Researcher: The target is the KfrB domain-containing protein from Azohydromonas lata.

Target sequence: MRKRLIVMNGHRVLQAEQESEWVNERVEKANGLAPGLYDLFDARPADRIAPTDGVLLMLEDGLVYQQTQAGLVSHELAKFAETPSFGVDGTITYSAEGRAAFQIRNTAPSPAPRKKRR

Starting minibinder sequence: SNAMEDVSQVFANLIKNALSESEANRLLRELEKASSPEEMIELIKKASPYLPPRERSLIRLMIFILEAVMKEQ

Predicted complex (target, then binder):
Amino acid sequence: MRKRLIVMNGHRVLQAEQESEWVNERVEKANGLAPGLYDLFDARPADRIAPTDGVLLMLEDGLVYQQTQAGLVSHELAKFAETPSFGVDGTITYSAEGRAAFQIRNTAPSPAPRKKRR
Amino acid sequence: SNAMEDVSQVFANLIKNALSESEANRLLRELEKASSPEEMIELIKKASPYLPPRERSLIRLMIFILEAVMKEQ
């Protein structure tokens, strides 16, 4: 069953295709997701070799969906020790044992730049 | 972002996914020129016959939101 996410008007709408029609399954607040149409059915499984960068969209059917510059990527939730944060930009990496980890981009406080004396 | 900008982004994604590159690019140029919810509704209606029938529900939702924007004016 194909699913997609629509983010629009401050809300996200999860749709499932049933008998050649898109049917709304649930409506939730967007919670910071960028407006757009996210075709979850086109997501590619992570190759689990290179780090994948992008915003984590949602969890659905045991899959964590990430929007990358190359397209949507899916990751198995079961590979994470902890459920990652959604609506957040970051990187997913895999250990040699196949465990997934998510690191939020720009999570460290920016050190205050010292002005050089001139 | 406001509701009109959100609808614009979703519509842009829809036509890029459903139409040929040349047809989508033509509609995207028209979308850039649309400055009111009324103009955007007309463009969506113009595109609707060329979109797959399964997109009917999303088309109705986009128009519904734009009509609500019009009432707030």

Modeller: Every structure and outcome here is computed, so statements about binding reflect how good the modelled interface looks and have not been tested by experiment.

Researcher: The first mutant puts lysine in place of the binder's Pro53 and tyrosine in place of Ile65, both in helix 4. Pro53 grazes the target's Glu21, and Ile65 rests against its Met8 and Asn9. What happens?

Modeller: The predicted effect is negative, so the starting design remains the current lead. Lys53 finds no lasting partner, while Tyr65 touches the same residues as isoleucine. The contacts don't reveal which swap is responsible.

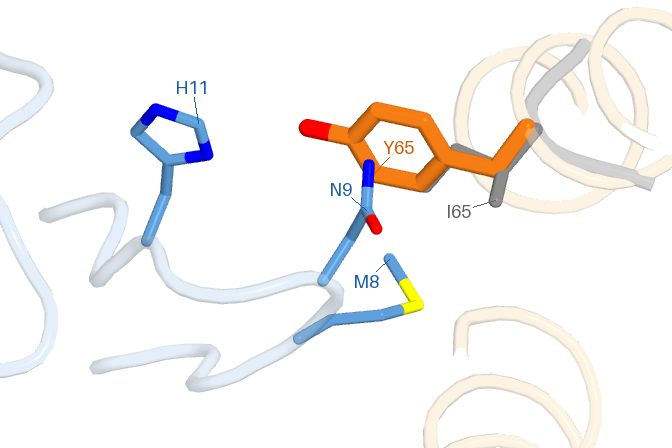
Tyrosine in place of Ile65 near the target's Met8, Asn9 and His11, with the old side chain gray, the new one orange and target residues blue. Throughout, dashed lines are the polar contacts of just the one model drawn; the text counts only contacts that most of the models share.

Researcher: What about tryptophan in place of Arg54, which lies against the target's Trp22?

Modeller: That is disfavored by the calculation. Trp54 still meets Trp22, but the binder's Glu55 loses its hydrogen bond to that residue. The large, rigid ring may be awkward to accommodate here.

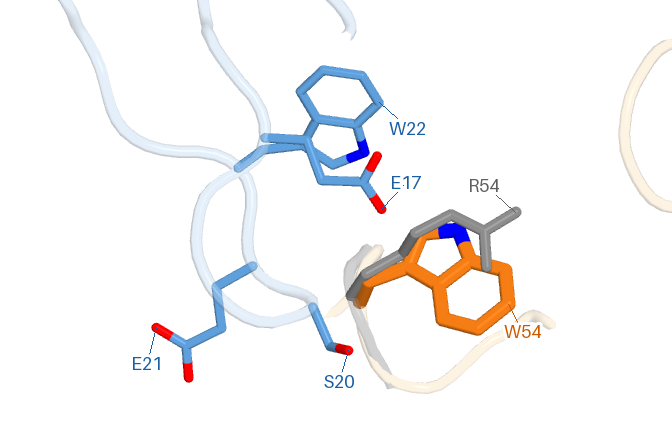
Tryptophan in place of Arg54, with the target's Glu17, Ser20, Glu21 and Trp22.

Researcher: Suppose we put isoleucine in place of Arg54, along with serine in place of Val7, a helix 1 residue touching the target's Met8.

Modeller: This is a far poorer predicted binder. Ile54 reaches the target's Glu17, Ser20, Glu21 and Trp22, but Ser7 only brushes Met8, and the binder's Leu61 and Met62 lose hold of it too. A loosened hydrophobic cluster around Met8 is a plausible cause, though this mutant cannot separate the swaps.

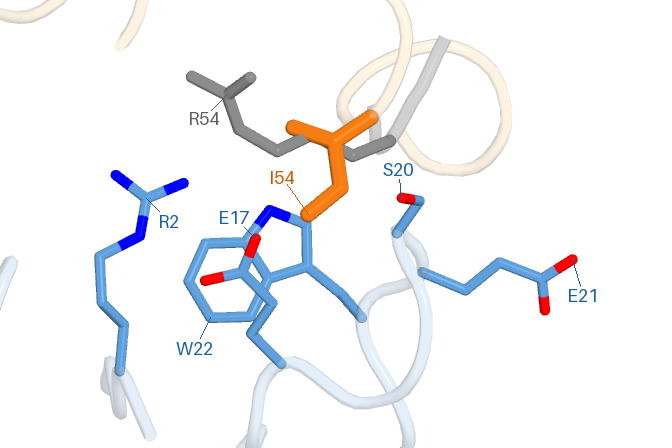
Isoleucine in place of Arg54, with the target's Arg2, Glu17, Ser20, Glu21 and Trp22.

Researcher: Gln9 in helix 1 sits against the target's Pro35. How does aspartate in its place fare?

Modeller: It is predicted to diminish binding sharply. Asp9 hardly reaches Pro35. A short, charged side chain is probably a poor partner for the nonpolar proline ring, and aspartate also supports helices less well than glutamine.

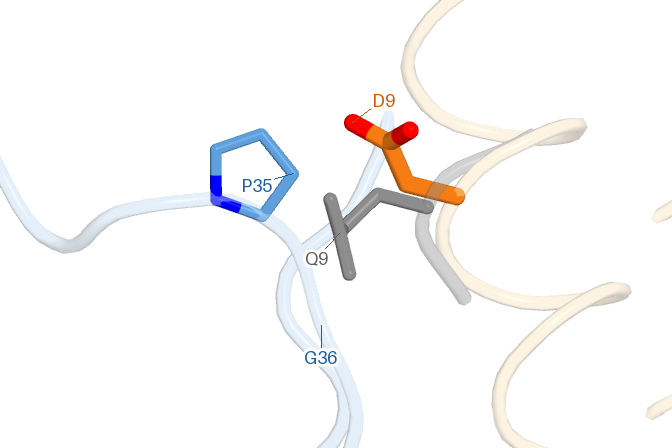
Aspartate in place of Gln9, with the target's Pro35 and Gly36.

Researcher: And proline in place of Ser1, at the binder's tip, where serine just skims the target's Pro35?

Modeller: The swap is predicted to be deleterious. Pro1 keeps no consistent contact with the target, but losing so faint a touch doesn't really explain the result.

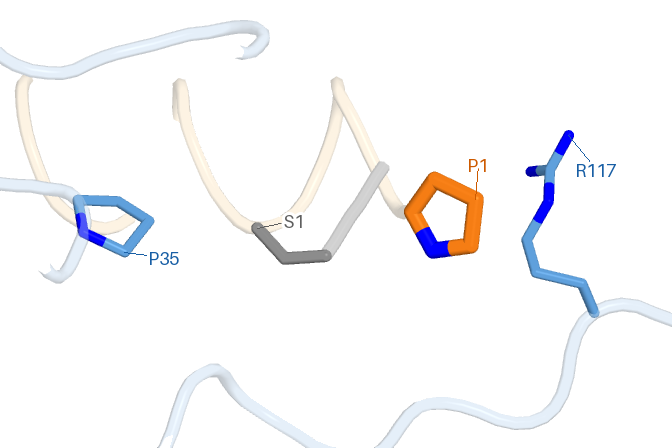
Proline in place of Ser1, with the target's Pro35 and Arg117.

Researcher: Take valine in place of Ala3 with alanine in place of Val10. Ala3 lightly touches the target's Asn9, and Val10 nestles against its Ile6, Met8 and Gly36.

Modeller: The pair is strongly disfavored, and the calculation cannot place the binder on the target with confidence. That leaves no contacts to interpret. Shrinking Val10 might open a gap in the hydrophobic contact, but Val3 could also contribute.

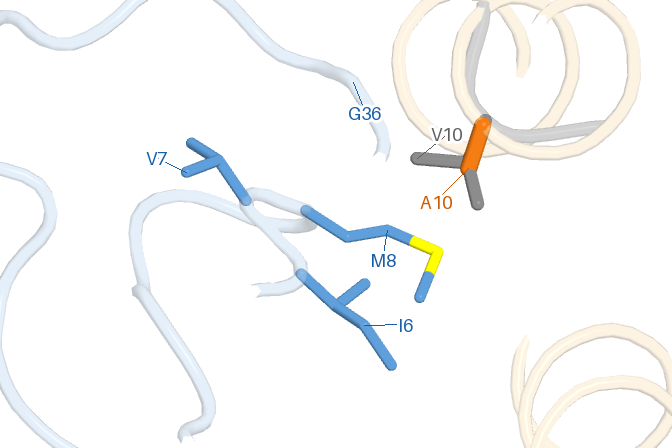
Alanine in place of Val10, with the target's Ile6, Val7, Met8 and Gly36.

Researcher: What does isoleucine do in place of Gln9, the residue lying on the target's Pro35?

Modeller: The predicted effect is positive, and this mutant becomes the current lead. Ile9 has the same partner, Pro35, but offers it a hydrocarbon surface. Together with the aspartate result, that suggests this spot prefers nonpolar contact.

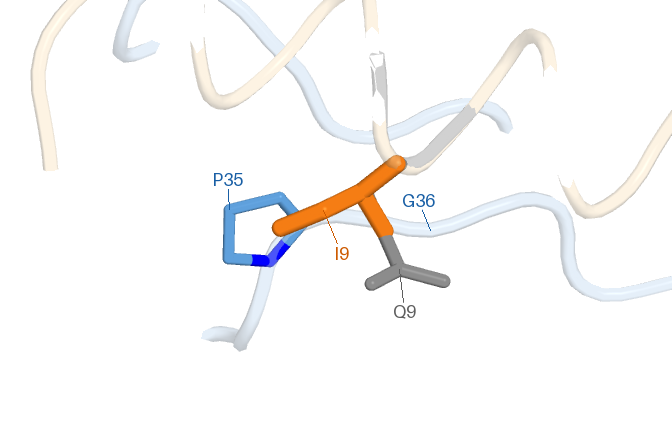
Isoleucine in place of Gln9, with the target's Pro35 and Gly36.

Researcher: Now glutamate in place of Asp6 and phenylalanine in place of Leu14. Asp6 touches the target's Met8 and Pro35 and hydrogen-bonds to its Asn9 backbone, while Leu14 leans on the target's Leu37.

Modeller: Together they are predicted to be highly deleterious. Glu6 bonds to the backbone of the target's Asn9 and Gly10 and keeps Pro35, but leaves Met8. Phe14 still meets Leu37, yet the binder's Asn13 loses both its packing and its backbone hydrogen bond there. Either larger side chain might shift helix 1 out of position.

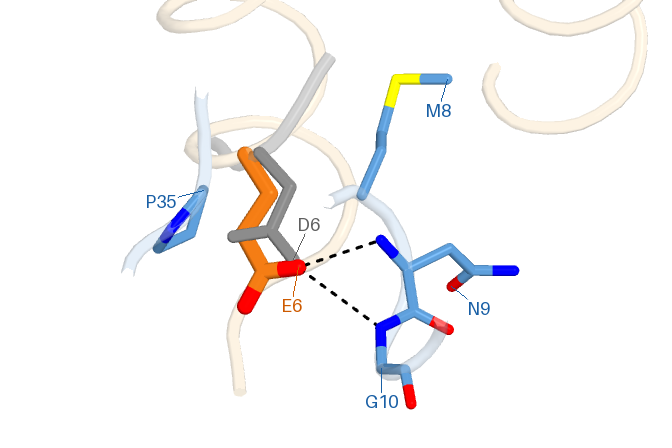
Glutamate in place of Asp6, with the target's Met8, Asn9, Gly10 and Pro35.

Researcher: How about methionine in place of Ala3, which only grazes the target's Asn9?

Modeller: The calculation disfavors it. Met3 settles against Asn9, while the binder's Ile65 loses its contact with that residue. The longer side chain may simply displace an existing partner.

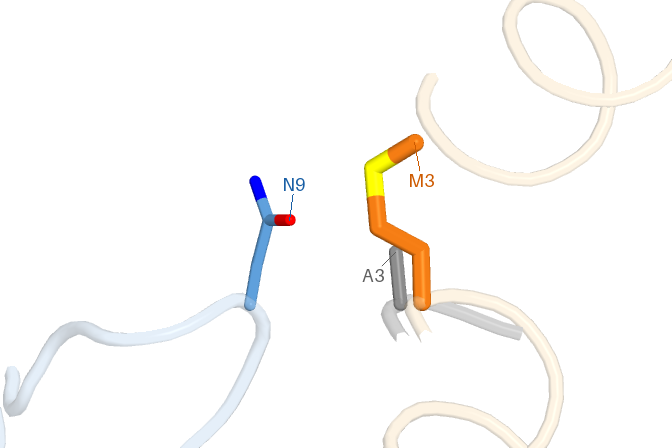
Methionine in place of Ala3, with the target's Asn9.

Researcher: Consider glutamine in place of Asn13 with tyrosine in place of Arg54. Asn13 touches the target's Leu37 and hydrogen-bonds to its backbone. Arg54 rests on the target's Trp22, near the like charge of its Arg2.

Modeller: This is predicted to be neutral, and neither swap is kept. Gln13 preserves the backbone bond and lies against the target's Gly36, while Tyr54 only skims Ser20, Glu21 and Trp22. The binder's Val10 gains contact with Leu37, but its Asn17 loses a hydrogen bond to the target's Asp39. Gains and losses may cancel.

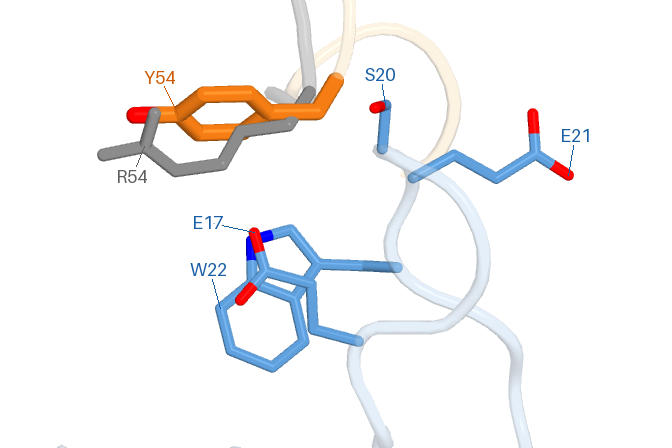
Tyrosine in place of Arg54, with the target's Glu17, Ser20, Glu21 and Trp22.

Researcher: In the current lead, Asn17 of helix 1 hydrogen-bonds to the target's Asp39. What about arginine in its place?

Modeller: Arginine is predicted to boost binding, and it joins Ile9 in the current lead. Arg17 forms a salt bridge with Asp39, lies along both Asp39 and Leu37, and hydrogen-bonds to the Leu37 backbone. The binder's Val10 and Leu58 also gain contact with Leu37. Arginine's reach and positive charge likely suit a strand that presents an acid beside a hydrophobic residue.

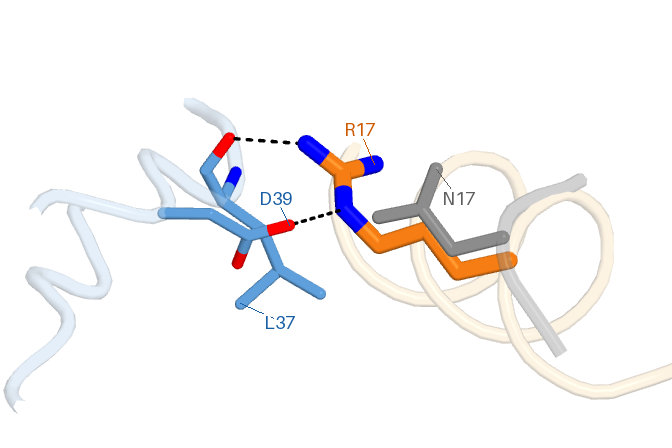
Arginine in place of Asn17, with the target's Leu37 and Asp39.

Researcher: Then tryptophan in place of Asp6, which sits by the target's Met8 and Pro35 and bonds to its Asn9 backbone?

Modeller: The predicted effect is strongly negative, and no reliable bound arrangement emerges. Tryptophan is much larger and cannot accept a hydrogen bond as aspartate does. With the glutamate mutant in mind, I infer that this position needs a compact polar side chain.

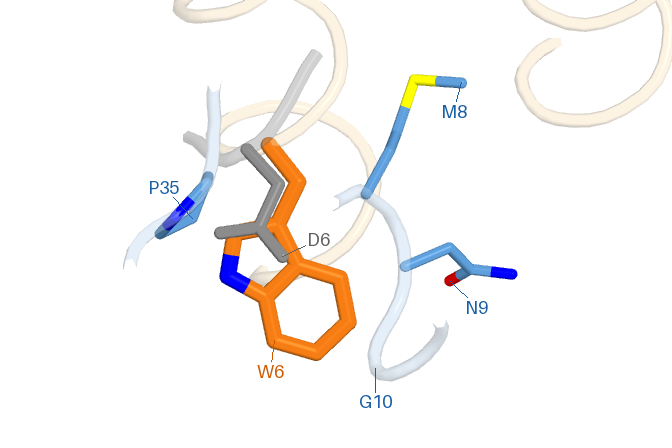
Tryptophan in place of Asp6, with the target's Met8, Asn9, Gly10 and Pro35.

Researcher: What if isoleucine goes in place of Arg54 by itself? The arginine still lies against the target's Trp22.

Modeller: Predicted binding is essentially unchanged, so the current lead stands. Ile54 again spreads over the target's Glu17, Ser20, Glu21 and Trp22, to no apparent benefit. This points toward Ser7 as the trouble in the earlier pair, although the lead has changed since then.

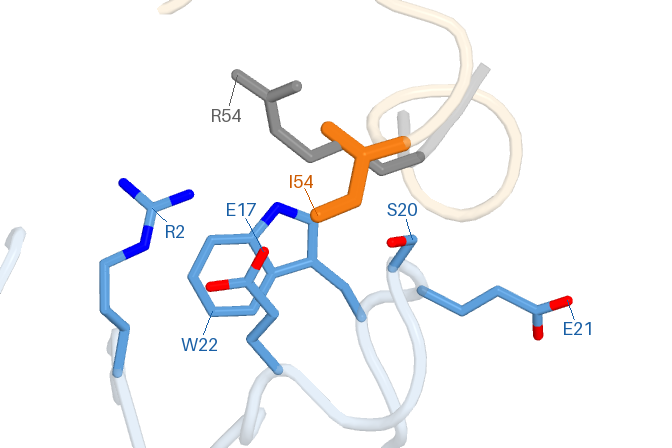
Isoleucine alone in place of Arg54, with the target's Arg2, Glu17, Ser20, Glu21 and Trp22.

Researcher: And proline in place of Val7, the binder residue beside the target's Met8?

Modeller: That makes a much poorer predicted binder. Pro7 still touches Met8, so the contacts don't account for it. Proline lacks the backbone NH used in helical hydrogen bonding and may distort this part of helix 1.

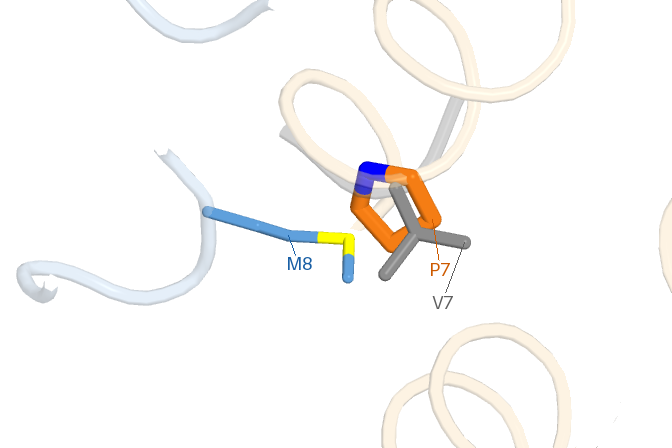
Proline in place of Val7, with the target's Met8.

Researcher: Here are two swaps in helix 4: serine in place of Arg54 and methionine in place of Leu61. The old residues rest on the target's Trp22 and Met8, respectively.

Modeller: The combination is favored by the calculation, and both swaps enter the current lead. Ser54 lightly touches the target's Ser20, Glu21 and Trp22, and Met61 brushes its Ile6, Met8, Val13, Gln15 and Asn24. The binder's Glu55 loses its hydrogen bond to Trp22, so that bond seems dispensable. A small serine and a flexible methionine may let the helix settle more comfortably, but these faint contacts explain little, and neither swap can take the credit alone.

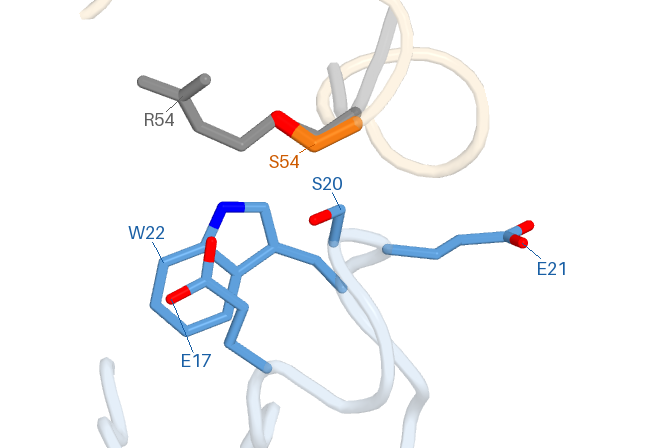
Serine in place of Arg54, with the target's Glu17, Ser20, Glu21 and Trp22.

Researcher: What about isoleucine in place of Leu14 with leucine in place of Arg60? In the current lead, Leu14 only grazes the target's Leu37, and Arg60 its Glu21.

Modeller: The predicted effect is negligible, and neither is carried forward. Ile14 sits more firmly on Leu37, while Leu60 has no stable contact with the target. Both changes may be minor, or they may offset each other.

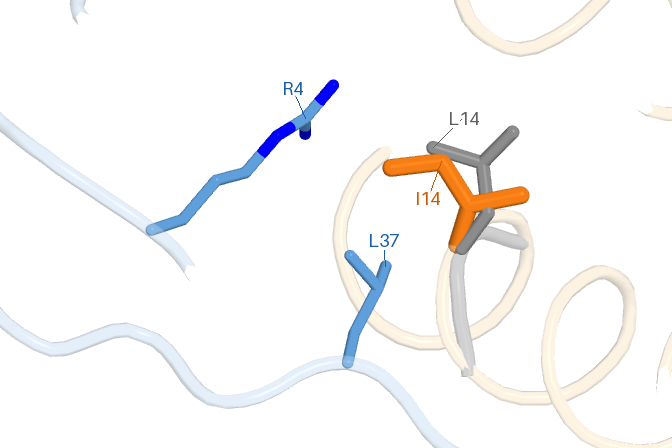
Isoleucine in place of Leu14, with the target's Arg4 and Leu37.

Researcher: How does proline fare in place of Arg60, with its glancing contact to the target's Glu21?

Modeller: It is predicted to diminish binding. Pro60 makes no sustained target contact, and although the binder's Met61 closes on Met8, its Ser57 loses a hydrogen bond to the target's Gln15. Leucine also gave up the Glu21 contact, in a neutral mutant, so distortion of helix 4 is the likelier cause.

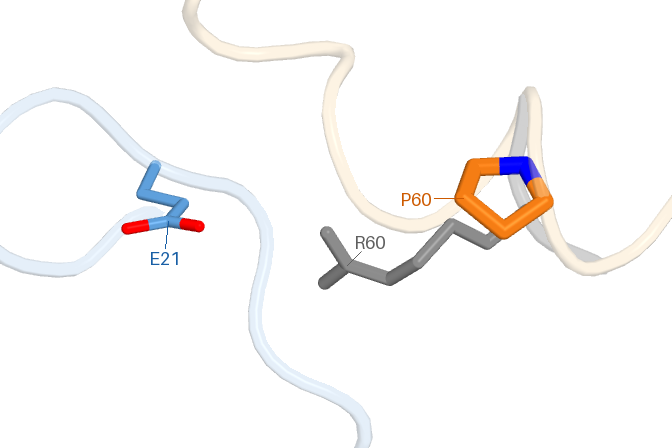
Proline in place of Arg60, with the target's Glu21.

Researcher: Take serine in place of Val10 and asparagine in place of Ile65. Val10 fits against the target's Ile6, Met8 and Gly36, and Ile65 against its Met8 and Asn9.

Modeller: These are heavily disfavored by the calculation, and the current lead is retained. Ser10 only skims the target's Ile6, Val7, Met8, Gly36 and Leu37. Asn65 touches and hydrogen-bonds to Asn9 but leaves Met8. The binder's Met61 gains contact with the target's Ile6, Met8 and Val13, apparently without compensating. Stripping hydrophobic cover from Met8 probably matters, though the two swaps can't be disentangled.

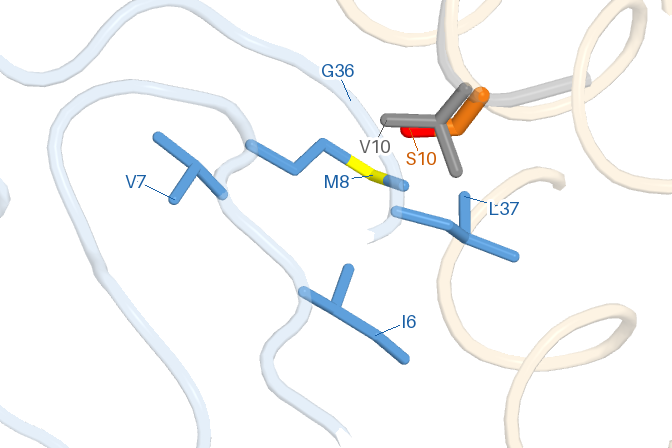
Serine in place of Val10, with the target's Ile6, Val7, Met8, Gly36 and Leu37.

Researcher: Which design comes out best overall?

Modeller: The one carrying Ile9, Arg17, Ser54 and Met61. It is a far better predicted binder than the start, and its interface is modelled with confidence.

Final sequence: SNAMEDVSIVFANLIKRALSESEANRLLRELEKASSPEEMIELIKKASPYLPPSERSLIRMMIFILEAVMKEQ

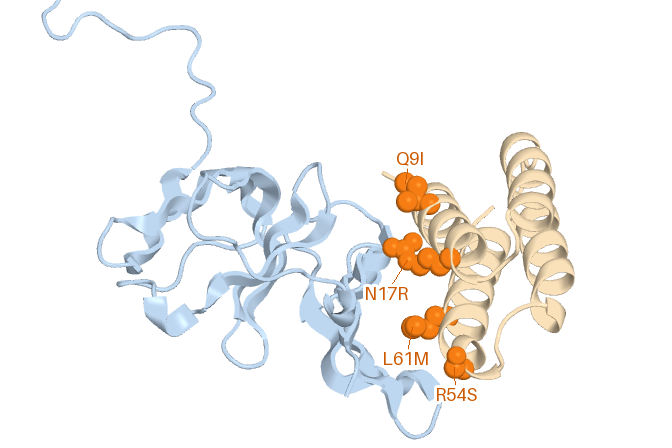
The whole final complex, with the target pale blue, the binder pale orange and the side chains that differ from the start as orange spheres.

Researcher: So what does this target want from a binder?

Modeller: The predictions favor hydrophobic cover for the target's Ile6, Met8 and Leu37, supplied by the binder's Val10, Leu58, Met62 and Ile65. They also favor a nonpolar residue at binder position 9, facing the target's Pro35, and arginine at 17, pairing with its Asp39.

Polar contacts surround that patch. The binder's Asp6 and Asn13 bond to the target backbone at Asn9 and Leu37, Glu55 pairs with the target's Arg4, and Ser57 bonds to its Gln15 and Trp22 backbone. These are worth preserving, although the roles of Glu55 and Ser57 are not tested directly. Binder position 54 is fairly tolerant, with serine favored in combination with Met61.

The calculations argue against proline at binder positions 1, 7 and 60, tryptophan at 6 or 54, methionine at 3 and aspartate at 9. Judging from paired swaps, small or polar replacements for Val7, Val10 and Ile65, around the target's Met8, are also best avoided.